# Reviewing a minibinder against a sigma-70 family sigma factor

The binder covers a mostly helical surface on a bacterial sigma-70 family RNA polymerase sigma factor, where a stretch of hydrophobic side chains is bordered by polar and charged ones. All structures and rankings here come from computational prediction, and none was measured in an experiment.

Target sequence: MNASDNHKDIRSDICDETLFSSLFTKYAKDLHDFLYYKYGERLNPQDKVQEAFIKLWENCGKVSPSKAKSYLFTVANNLMLNAVAHEKVVLKYQKLKPKSHTNEDPEFLMQENQYMKKLQTAIANLTEAQRTAFLLNRIEGKKHREIADMLGISTKAVEKRIYSALNKLREDIKEL

Starting binder, 75 residues: MSKKKLEANRERLKKYFGEDFDEFFEDYEEVYKEADDAKNPKEAFEFLVSLAKEGKITPEEFSKLLKNFIKAILK

Here is the predicted structure of the unmutated complex.
């Protein structure tokens, strides 16, 4: 056995159940929010979160704790990209089911609200990068540095995305 | 809940829903106690929805408060 192969940079091991559980506690919600706001609810972001953590566990000896976050986000994002590609093929052969609702439901009244419709349309007109940064900051309440960590970009890049999104939304919804 | 915490909740919700938010309720202190879980914009929005579900605001009042919320997140 080669002794140089035992030179490990790992200070603590992700294969330790306590450390792995702490990573789940630390990142699972942020990973879910990232997938949710980038891809929407339809492709079940929670399942992709679970799959990403399973893959981290399966590879826990190969991923350093300092790289666990980027590994999780990369794996989950790739799982979502694969799901998006598969959905397009499946929807070609399947019909969409109608939604049901009632007029007395407050959620239905919100969906019919003119201001909500204007906001939803304007958000849909943002680029994916603008939309993700805006929703994480202004809906989830995350700070610029937290978003920068989540997305693997500089805080300056996050600021630019948010400011661009705000400018576009303000232009699209002038009367607010 | 302490008076300092209640006032912090009041300031937080007025930021989203407007300075006249108190005027929508006879017992606004109870409303601000219930808002303790509404610490970020998503939770503030969910709180607004819950007020409508509980019949504490009318559809017209919901629309006004929602307009104020949208203005706040675009500020």
């Amino acid at each position: 056995m080669n002794a140089s192969d035992n030179h490990k940079d790992i200070r603590s091991d992700i294969c330790d159940e306590t450390l792995f559980s702490s990573l789940f506690t630390k990142y699972a919600k942020d990973l879910h929010d990232f997938l949710y706001y980038k891809y929407g609810e339809r492709l079940n972001p929670q399942d992709k979160v679970q799959e990403a953590f399973i893959k981290l566990w399966e590879n826990c000896g190969k991923v350093s704790p300092s790289k666990a976050k980027s590994y999780l986000f990369t794996v989950a994002n790739n799982l979502m990209l694969n799901a998006v590609a598969h959905e397009k093929v499946v929807l070609k052969y399947q019909k969409l089911k109608p939604k049901s609702h009632t007029n007395e439901d407050p959620e239905f009244l919100m969906q019919e609200n003119q201001y909500m419709k204007k906001l939803q349309t304007a958000i849909a007109n943002l680029t994916e990068a603008q939309r993700t940064a805006f929703l994480l900051n202004r809906i989830e309440g995350k700070k610029h540095r937290e978003i920068a960590d989540m997305l693997g970009i500089s805080t300056k890049a996050v600021e630019k995305r948010i400011y661009s999104a705000l400018n576009k939304l303000r232009e699209d919804i002038k009367e607010l | 809940m302490s008076k300092k915490k209640l006032e912090a909740n009041r300031e937080r919700l007025k930021k989203y829903f407007g300075e006249d938010f108190d005027e929508f309720f006879e017992d606004y202190e109870e409303v601000y106690k219930e808002a303790d879980d509404a610490k970020n914009p998503k939770e503030a929005f969910e709180f607004l929805v819950s007020l409508a579900k509980e019949g504490k605001i009318t559809p017209e009042e919901f629309s006004k408060l929602l307009k104020n919320f949208i203005k706040a997140i675009l500020k």

The binder meets the target with its third and fourth helices. Helix 3 places P41 and K42 by target I139, and F45 on target M110 and M116. Helix 4 lays F62, L66, I70 and L74 along a track running from target M110 past Y115 and L119 to F134 and L169. At the end of the chain, the binder's backbone hydrogen-bonds to target R138 and R170.

Every change is to the binder, and each mutant is built from, and compared with, the best design so far.

## 1. K67->V and K71->P

Both lysines sit in helix 4 and rest on target L176, with K67 also reaching target Y115. The mutant ranks far worse and is dropped. It has no reliable predicted placement. Proline lacks the backbone NH that a helix needs, so it probably disrupts helix 4, although the valine may share the blame.

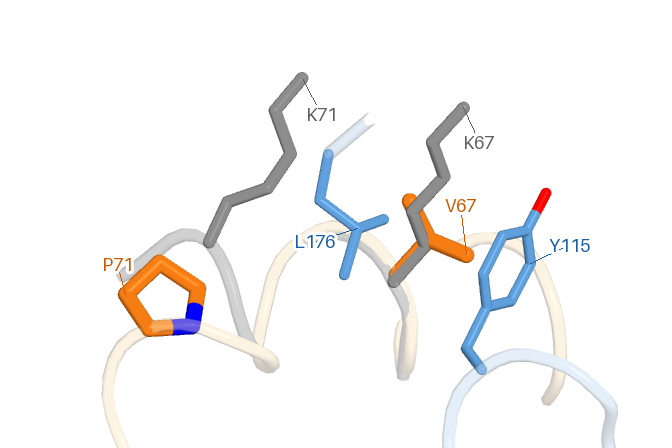
K67->V and K71->P overlaid on the earlier pose near target Y115 and L176, with old side chains gray, new ones orange and target residues blue. Dashes in these pictures mark polar contacts in a single prediction; the discussion ignores those that don't recur across predictions.

## 2. P41->E and L66->F

P41, at the start of helix 3, lies against target R138, I139 and G141, while L66 in helix 4 meets target N113 and M116. This pair ranks far worse than the starting design. The prediction settles on no clear arrangement. Glutamate may fit poorly where a compact ring sat, or phenylalanine may crowd the middle of the interface.

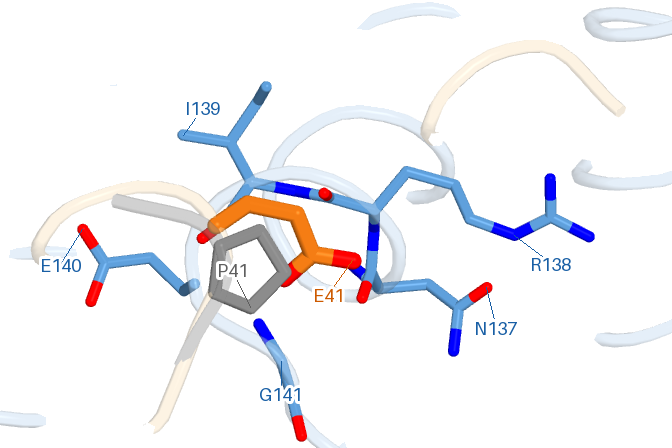
P41->E overlaid on the earlier pose, beside target N137 through G141.

## 3. L66->F and I73->P

L66 touches target N113 and M116. I73, late in helix 4, contacts target I139 and hydrogen-bonds through its backbone to target R138. The result is a far worse ranking, with no dependable pose. Proline could distort the helix end, but phenylalanine has now appeared in two poor mutants, and neither separates it from its partner.

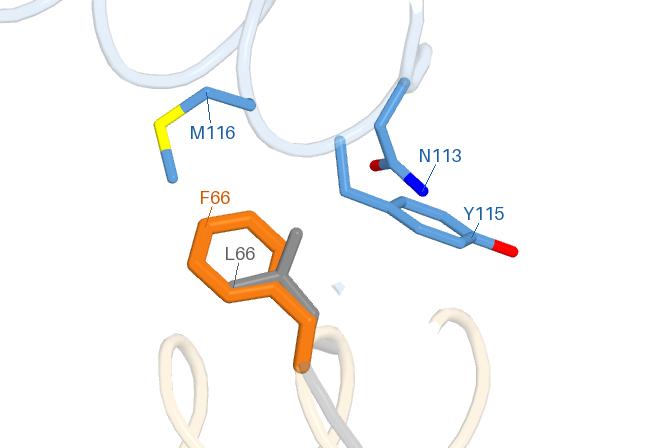
L66->F overlaid on the earlier pose, with target N113, Y115 and M116.

## 4. K75->E

K75, the binder's last residue, makes backbone hydrogen bonds to target R138 and R170. With its charge reversed, the design ranks about the same, and the change is not kept. E75 retains only the bond to R170. Contact through the backbone probably explains why the side chain matters little.

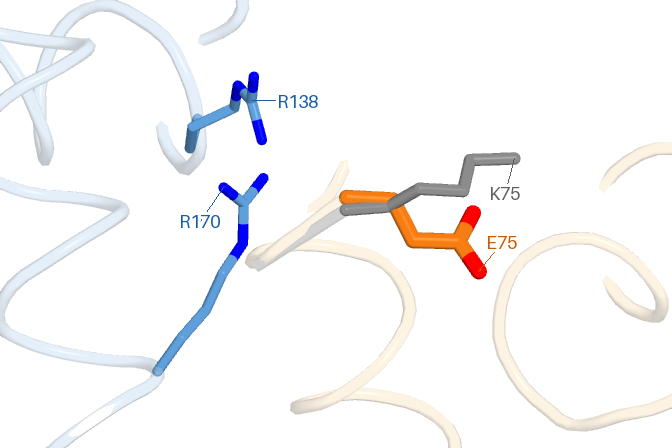
K75->E beside target R138 and R170.

## 5. V49->G and S63->Y

V49 in helix 3 grazes target M110, and S63 in helix 4 hydrogen-bonds to target N113. The mutant ranks worse, so the starting design stays. Its placement is too uncertain to read contacts from. Glycine may loosen helix 3, and tyrosine may be too large for serine's polar site.

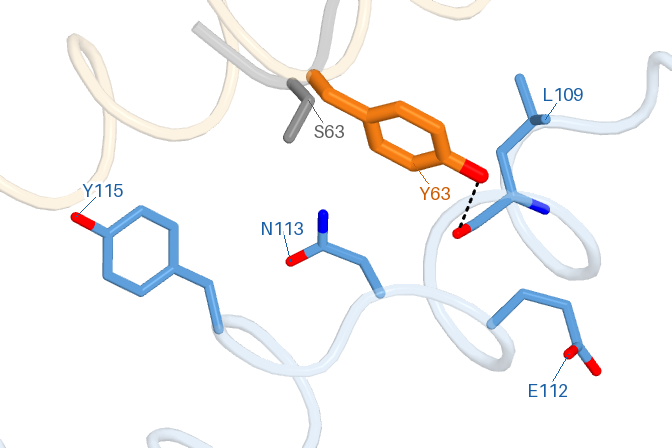
S63->Y among target L109, E112, N113 and Y115.

## 6. E61->Q

E61 lies in helix 4 and makes no lasting contact with the target. Its neutral counterpart ranks better, and Q61 is carried forward. The glutamine also stays clear of the target, and the one new proximity, binder K42 near target K29, pairs like charges. The contacts do not explain the gain.

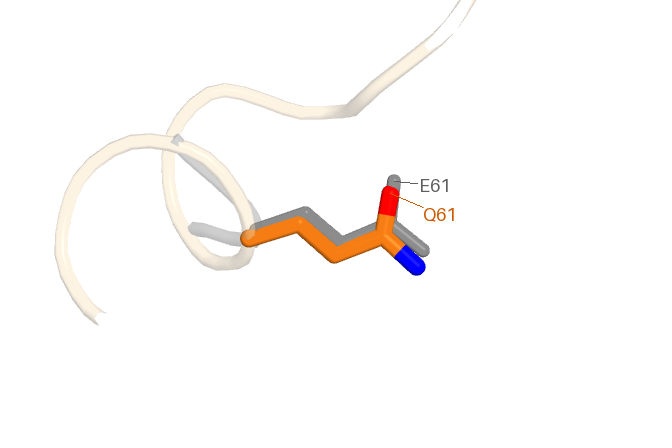
E61->Q, with no target residue near enough to draw.

## 7. K42->R and L66->V

K42 in helix 3 leans on target I139, shares a backbone hydrogen bond with it, and forms a salt bridge to target E140 while lying near target K29. L66 sits against target N113 and M116. Together the changes rank far better, and both enter the best design so far.

R42 and V66 keep the same partners. Arginine's broad charged group may engage E140 more favorably, or the smaller valine may let helix 4 seat more comfortably. Neither change can be credited separately.

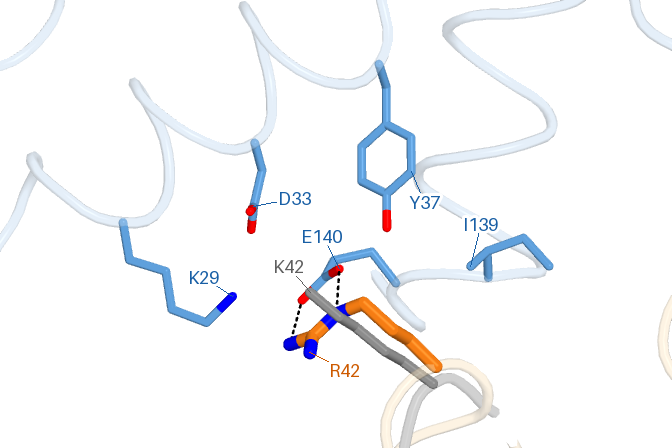
K42->R with target K29, D33, Y37, I139 and E140.

## 8. L74->D and K75->I

L74 ends helix 4 against target F134 and L169, and both it and K75 hydrogen-bond to target R170 through the backbone. This mutant ranks far worse and is set aside. No trustworthy pose emerges. The likeliest cause is a charged aspartate facing a hydrophobic patch, though isoleucine may contribute.

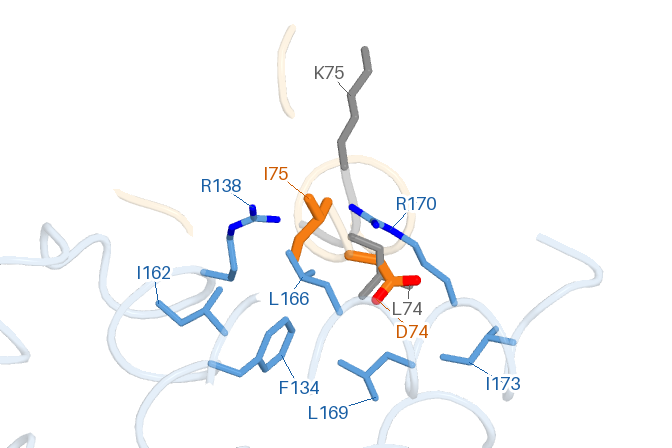
L74->D and K75->I overlaid on the earlier pose, near target F134, R138, L169, R170 and I173.

## 9. K75->E

In the current design, the terminal K75 holds a backbone hydrogen bond to target R170. Glutamate again ranks about the same, and lysine stays. The bond survives, while binder R42 gains a hydrogen bond to target Y37 and binder F62 loses touch with target L109. An acidic side chain here seems to earn nothing from the nearby arginines.

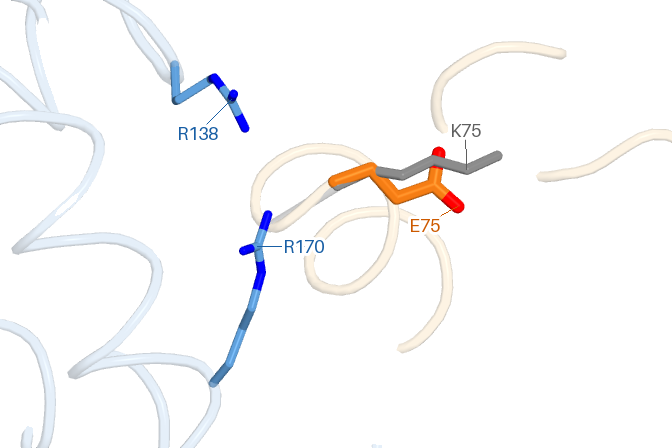
K75->E next to target R138 and R170.

## 10. N40->T and S63->D

N40, in the loop before helix 3, rests on target E140 and hydrogen-bonds to its backbone and side chain. S63 hydrogen-bonds to target N113. The pair ranks better and becomes the best design so far.

T40 only brushes target I139 and E140, while D63 keeps the bond to N113. Binder R42 now lies against E140 and binder L74 reaches target I173, although binder I73 leaves I139. Aspartate may be a better acceptor for N113, or threonine may make room for R42. The two effects cannot be told apart.

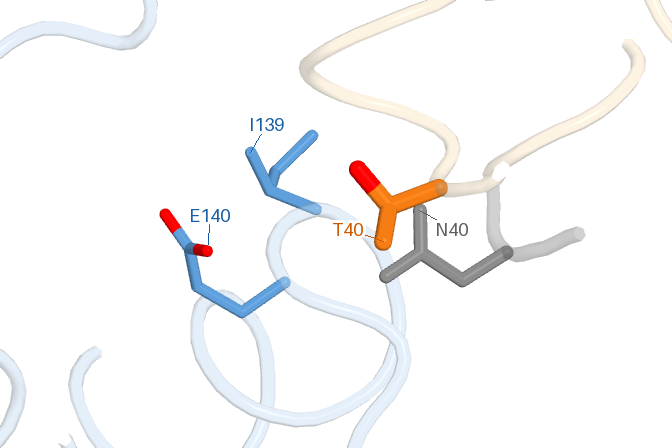
N40->T beside target I139 and E140.

## 11. P59->K

P59, near the start of helix 4, has no persistent target contact in this design. The ranking is essentially unchanged, and proline is retained. K59 skims target L109 and E112, binder P41 picks up target G141, and binder I73 returns to target I139. The position is probably too peripheral to add much.

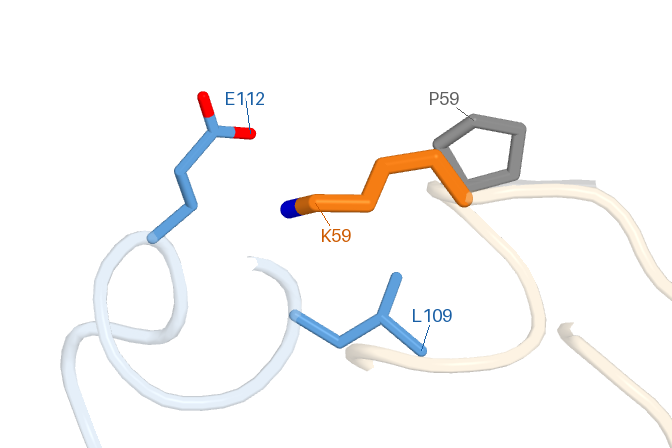
P59->K near target L109 and E112.

## 12. P41->R and K67->H

P41 nestles against target R138 and I139, and K67 lies across target Y115 and L176. The mutant ranks far worse and is discarded.

R41 hydrogen-bonds to the backbone of R138 but brings a positive charge close to that arginine. H67 keeps lysine's partners, and binder I73 regains I139. Charge repulsion is a plausible cause, though histidine may also be a poor substitute for lysine's long, flexible chain.

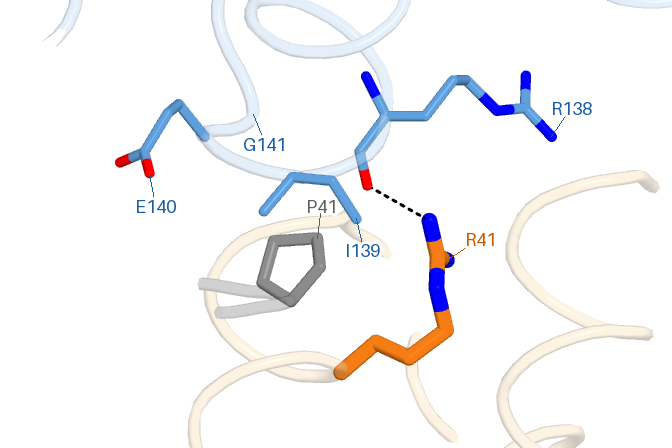
P41->R with target R138, I139, E140 and G141.

## 13. R42->E and D63->N

R42 grips target I139 and forms the salt bridge to target E140, while D63 hydrogen-bonds to target N113. Replacing both ranks far worse, so both stay.

E42 still holds I139 but pairs with target K88 and K92 in place of E140. N63 touches target Y115 and loses the N113 bond, and binder L74 slips off target I173. The new salt bridges apparently do not make up for what is lost, though either change could be responsible.

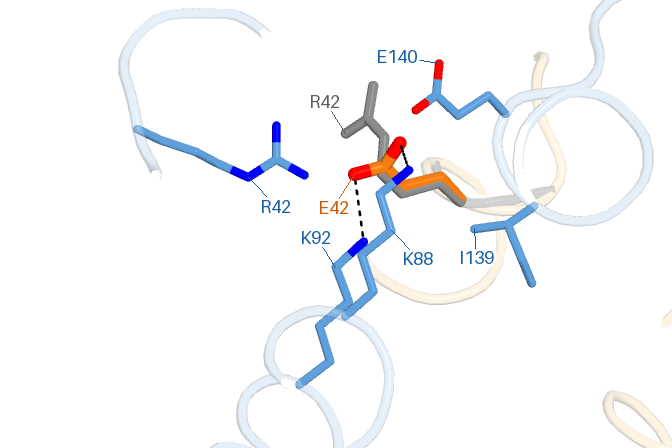
Binder R42->E, with the old binder overlaid on the new pose, near target K88, K92, I139, E140 and the target's own R42.

## 14. L74->K

L74 sits among target F134, L169 and I173, with its backbone bonded to target R170. Lysine ranks far worse and is rejected. K74 makes no stable contact, and the binder adopts a different pose. This single change points directly at position 74, where the hydrophobic patch probably cannot accommodate a charged tip.

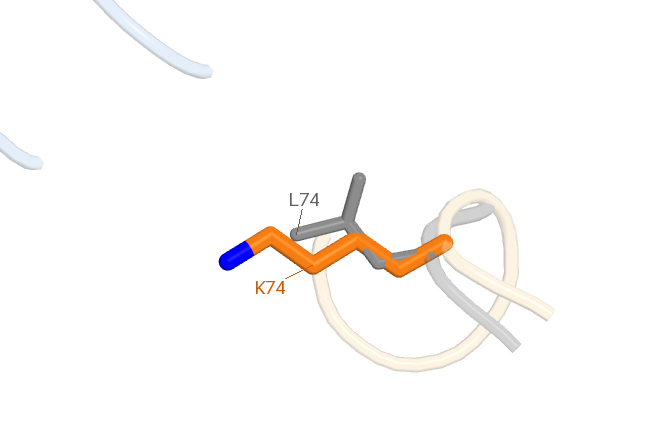
L74->K, with the old binder overlaid on the new pose and no target residue close enough to draw.

## 15. L74->Q

The same leucine, in contact with target F134, L169 and I173, now becomes a neutral polar residue. This too ranks far worse, and leucine remains. The pose again differs, leaving Q74 without a consistent partner. Since glutamine is uncharged, the loss of hydrophobic packing is the explanation that best fits aspartate, lysine and glutamine alike.

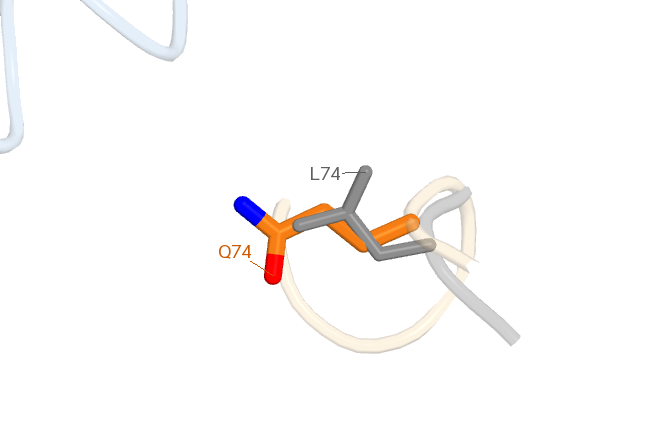
L74->Q, with the old binder overlaid on the new pose and no target residue in drawing range.

## 16. I57->L

I57 lies in the loop between helices 3 and 4, without a regular partner on the target. The mutant ranks about level and is not adopted. L57 likewise stays off the target, and binder P41 adds a contact with target G141. A conservative swap outside the interface presumably disturbs little.

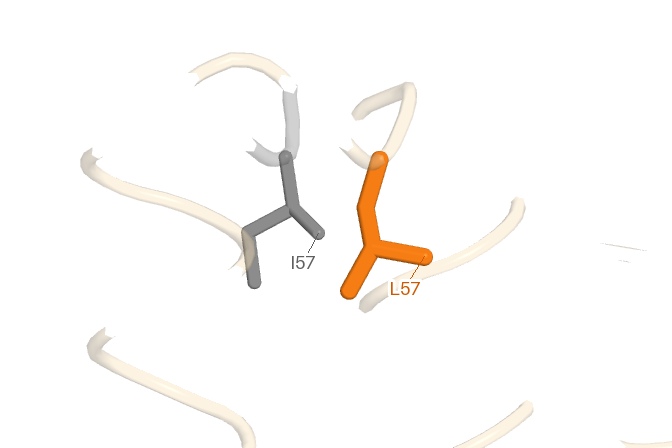
I57->L, with no target residue near enough to show.

## 17. E46->K

E46 in helix 3 rests on P98, in a target loop. Reversing its charge leaves the ranking much as it was, and glutamate stays. K46 loses that contact, while binder P41 gains target G141 and binder F62 gains target N113. The P98 contact appears dispensable, or else these gains offset it.

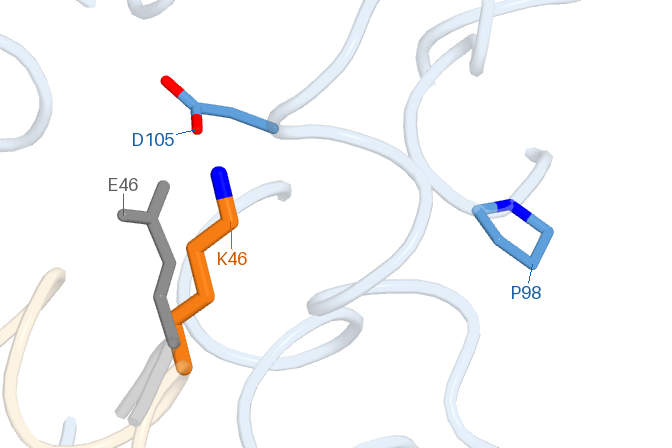
E46->K near target P98 and D105.

## 18. R42->Q and K67->P

R42 engages target I139 and E140, and K67, midway along helix 4, covers target Y115 and L176. The combination ranks far worse and is not kept.

Q42 holds I139 but loses E140. P67 still touches Y115 and L176, and the pose shifts. The missing salt bridge, strain from a mid-helix proline, or both could account for the drop.

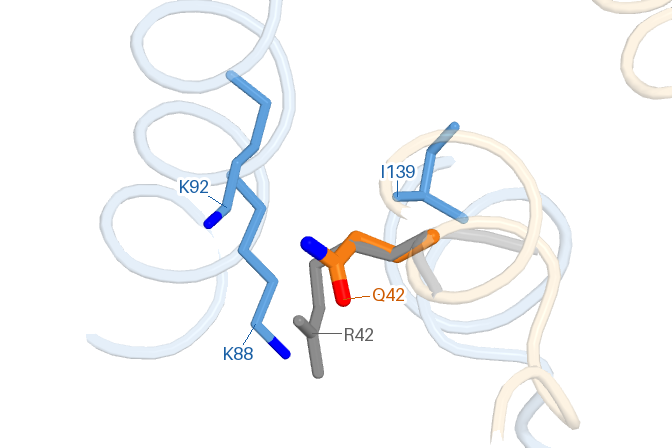
R42->Q, with the old binder overlaid on the new pose, near target K88, K92 and I139.

## The final design

The best design overall is mutant 10, which carries N40->T, K42->R, E61->Q, S63->D and L66->V. It ranks far better than the start, and its interface is predicted with confidence.

Final binder: MSKKKLEANRERLKKYFGEDFDEFFEDYEEVYKEADDAKTPREAFEFLVSLAKEGKITPEQFDKLVKNFIKAILK

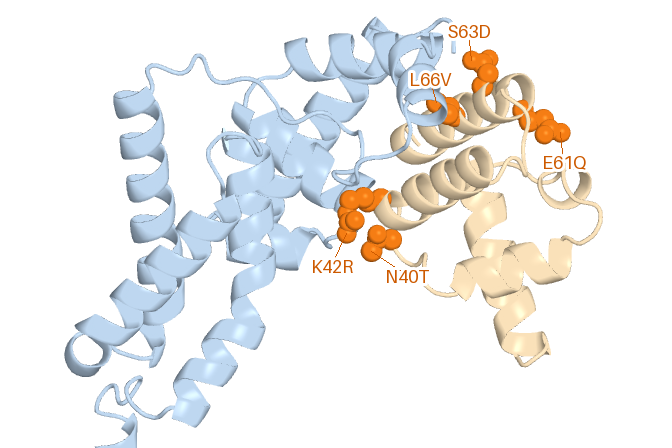
The whole final complex, with the target pale blue, the binder pale orange and side chains that differ from the start as orange spheres.

## What this target wants from a binder

The predictions favor a hydrophobic stripe along helix 4, ending in leucine at position 74 against target F134, L169 and I173. That leucine is the best-supported requirement, since polar replacements rank far worse even on their own. Binder F45, F62 and I70 cover target M110, Y115, M116, L119 and L176, though none of the three is varied here. At position 66, valine belongs to the best design, whereas phenylalanine appears only in poorly ranked pairs.

Around that stripe, the favored design has compact P41 by target R138 and I139, R42 bonded to target I139 and E140, D63 hydrogen-bonded to target N113, and K67 and K71 resting on target L176. The evidence for each comes from paired changes and is therefore less certain. The backbone of binder residues 73 to 75 meets target R138 and R170. Neutral Q61 is preferred to glutamate for reasons the contacts leave open, and positions 46, 57, 59 and 75 tolerate the single changes tried.

The predictions argue most clearly against a polar or charged residue at position 74. More tentatively, they disfavor proline in the middle or end of helix 4, bulky aromatics at 63 or 66, a charged residue at 41, and any residue at 42 that gives up the salt bridge to target E140.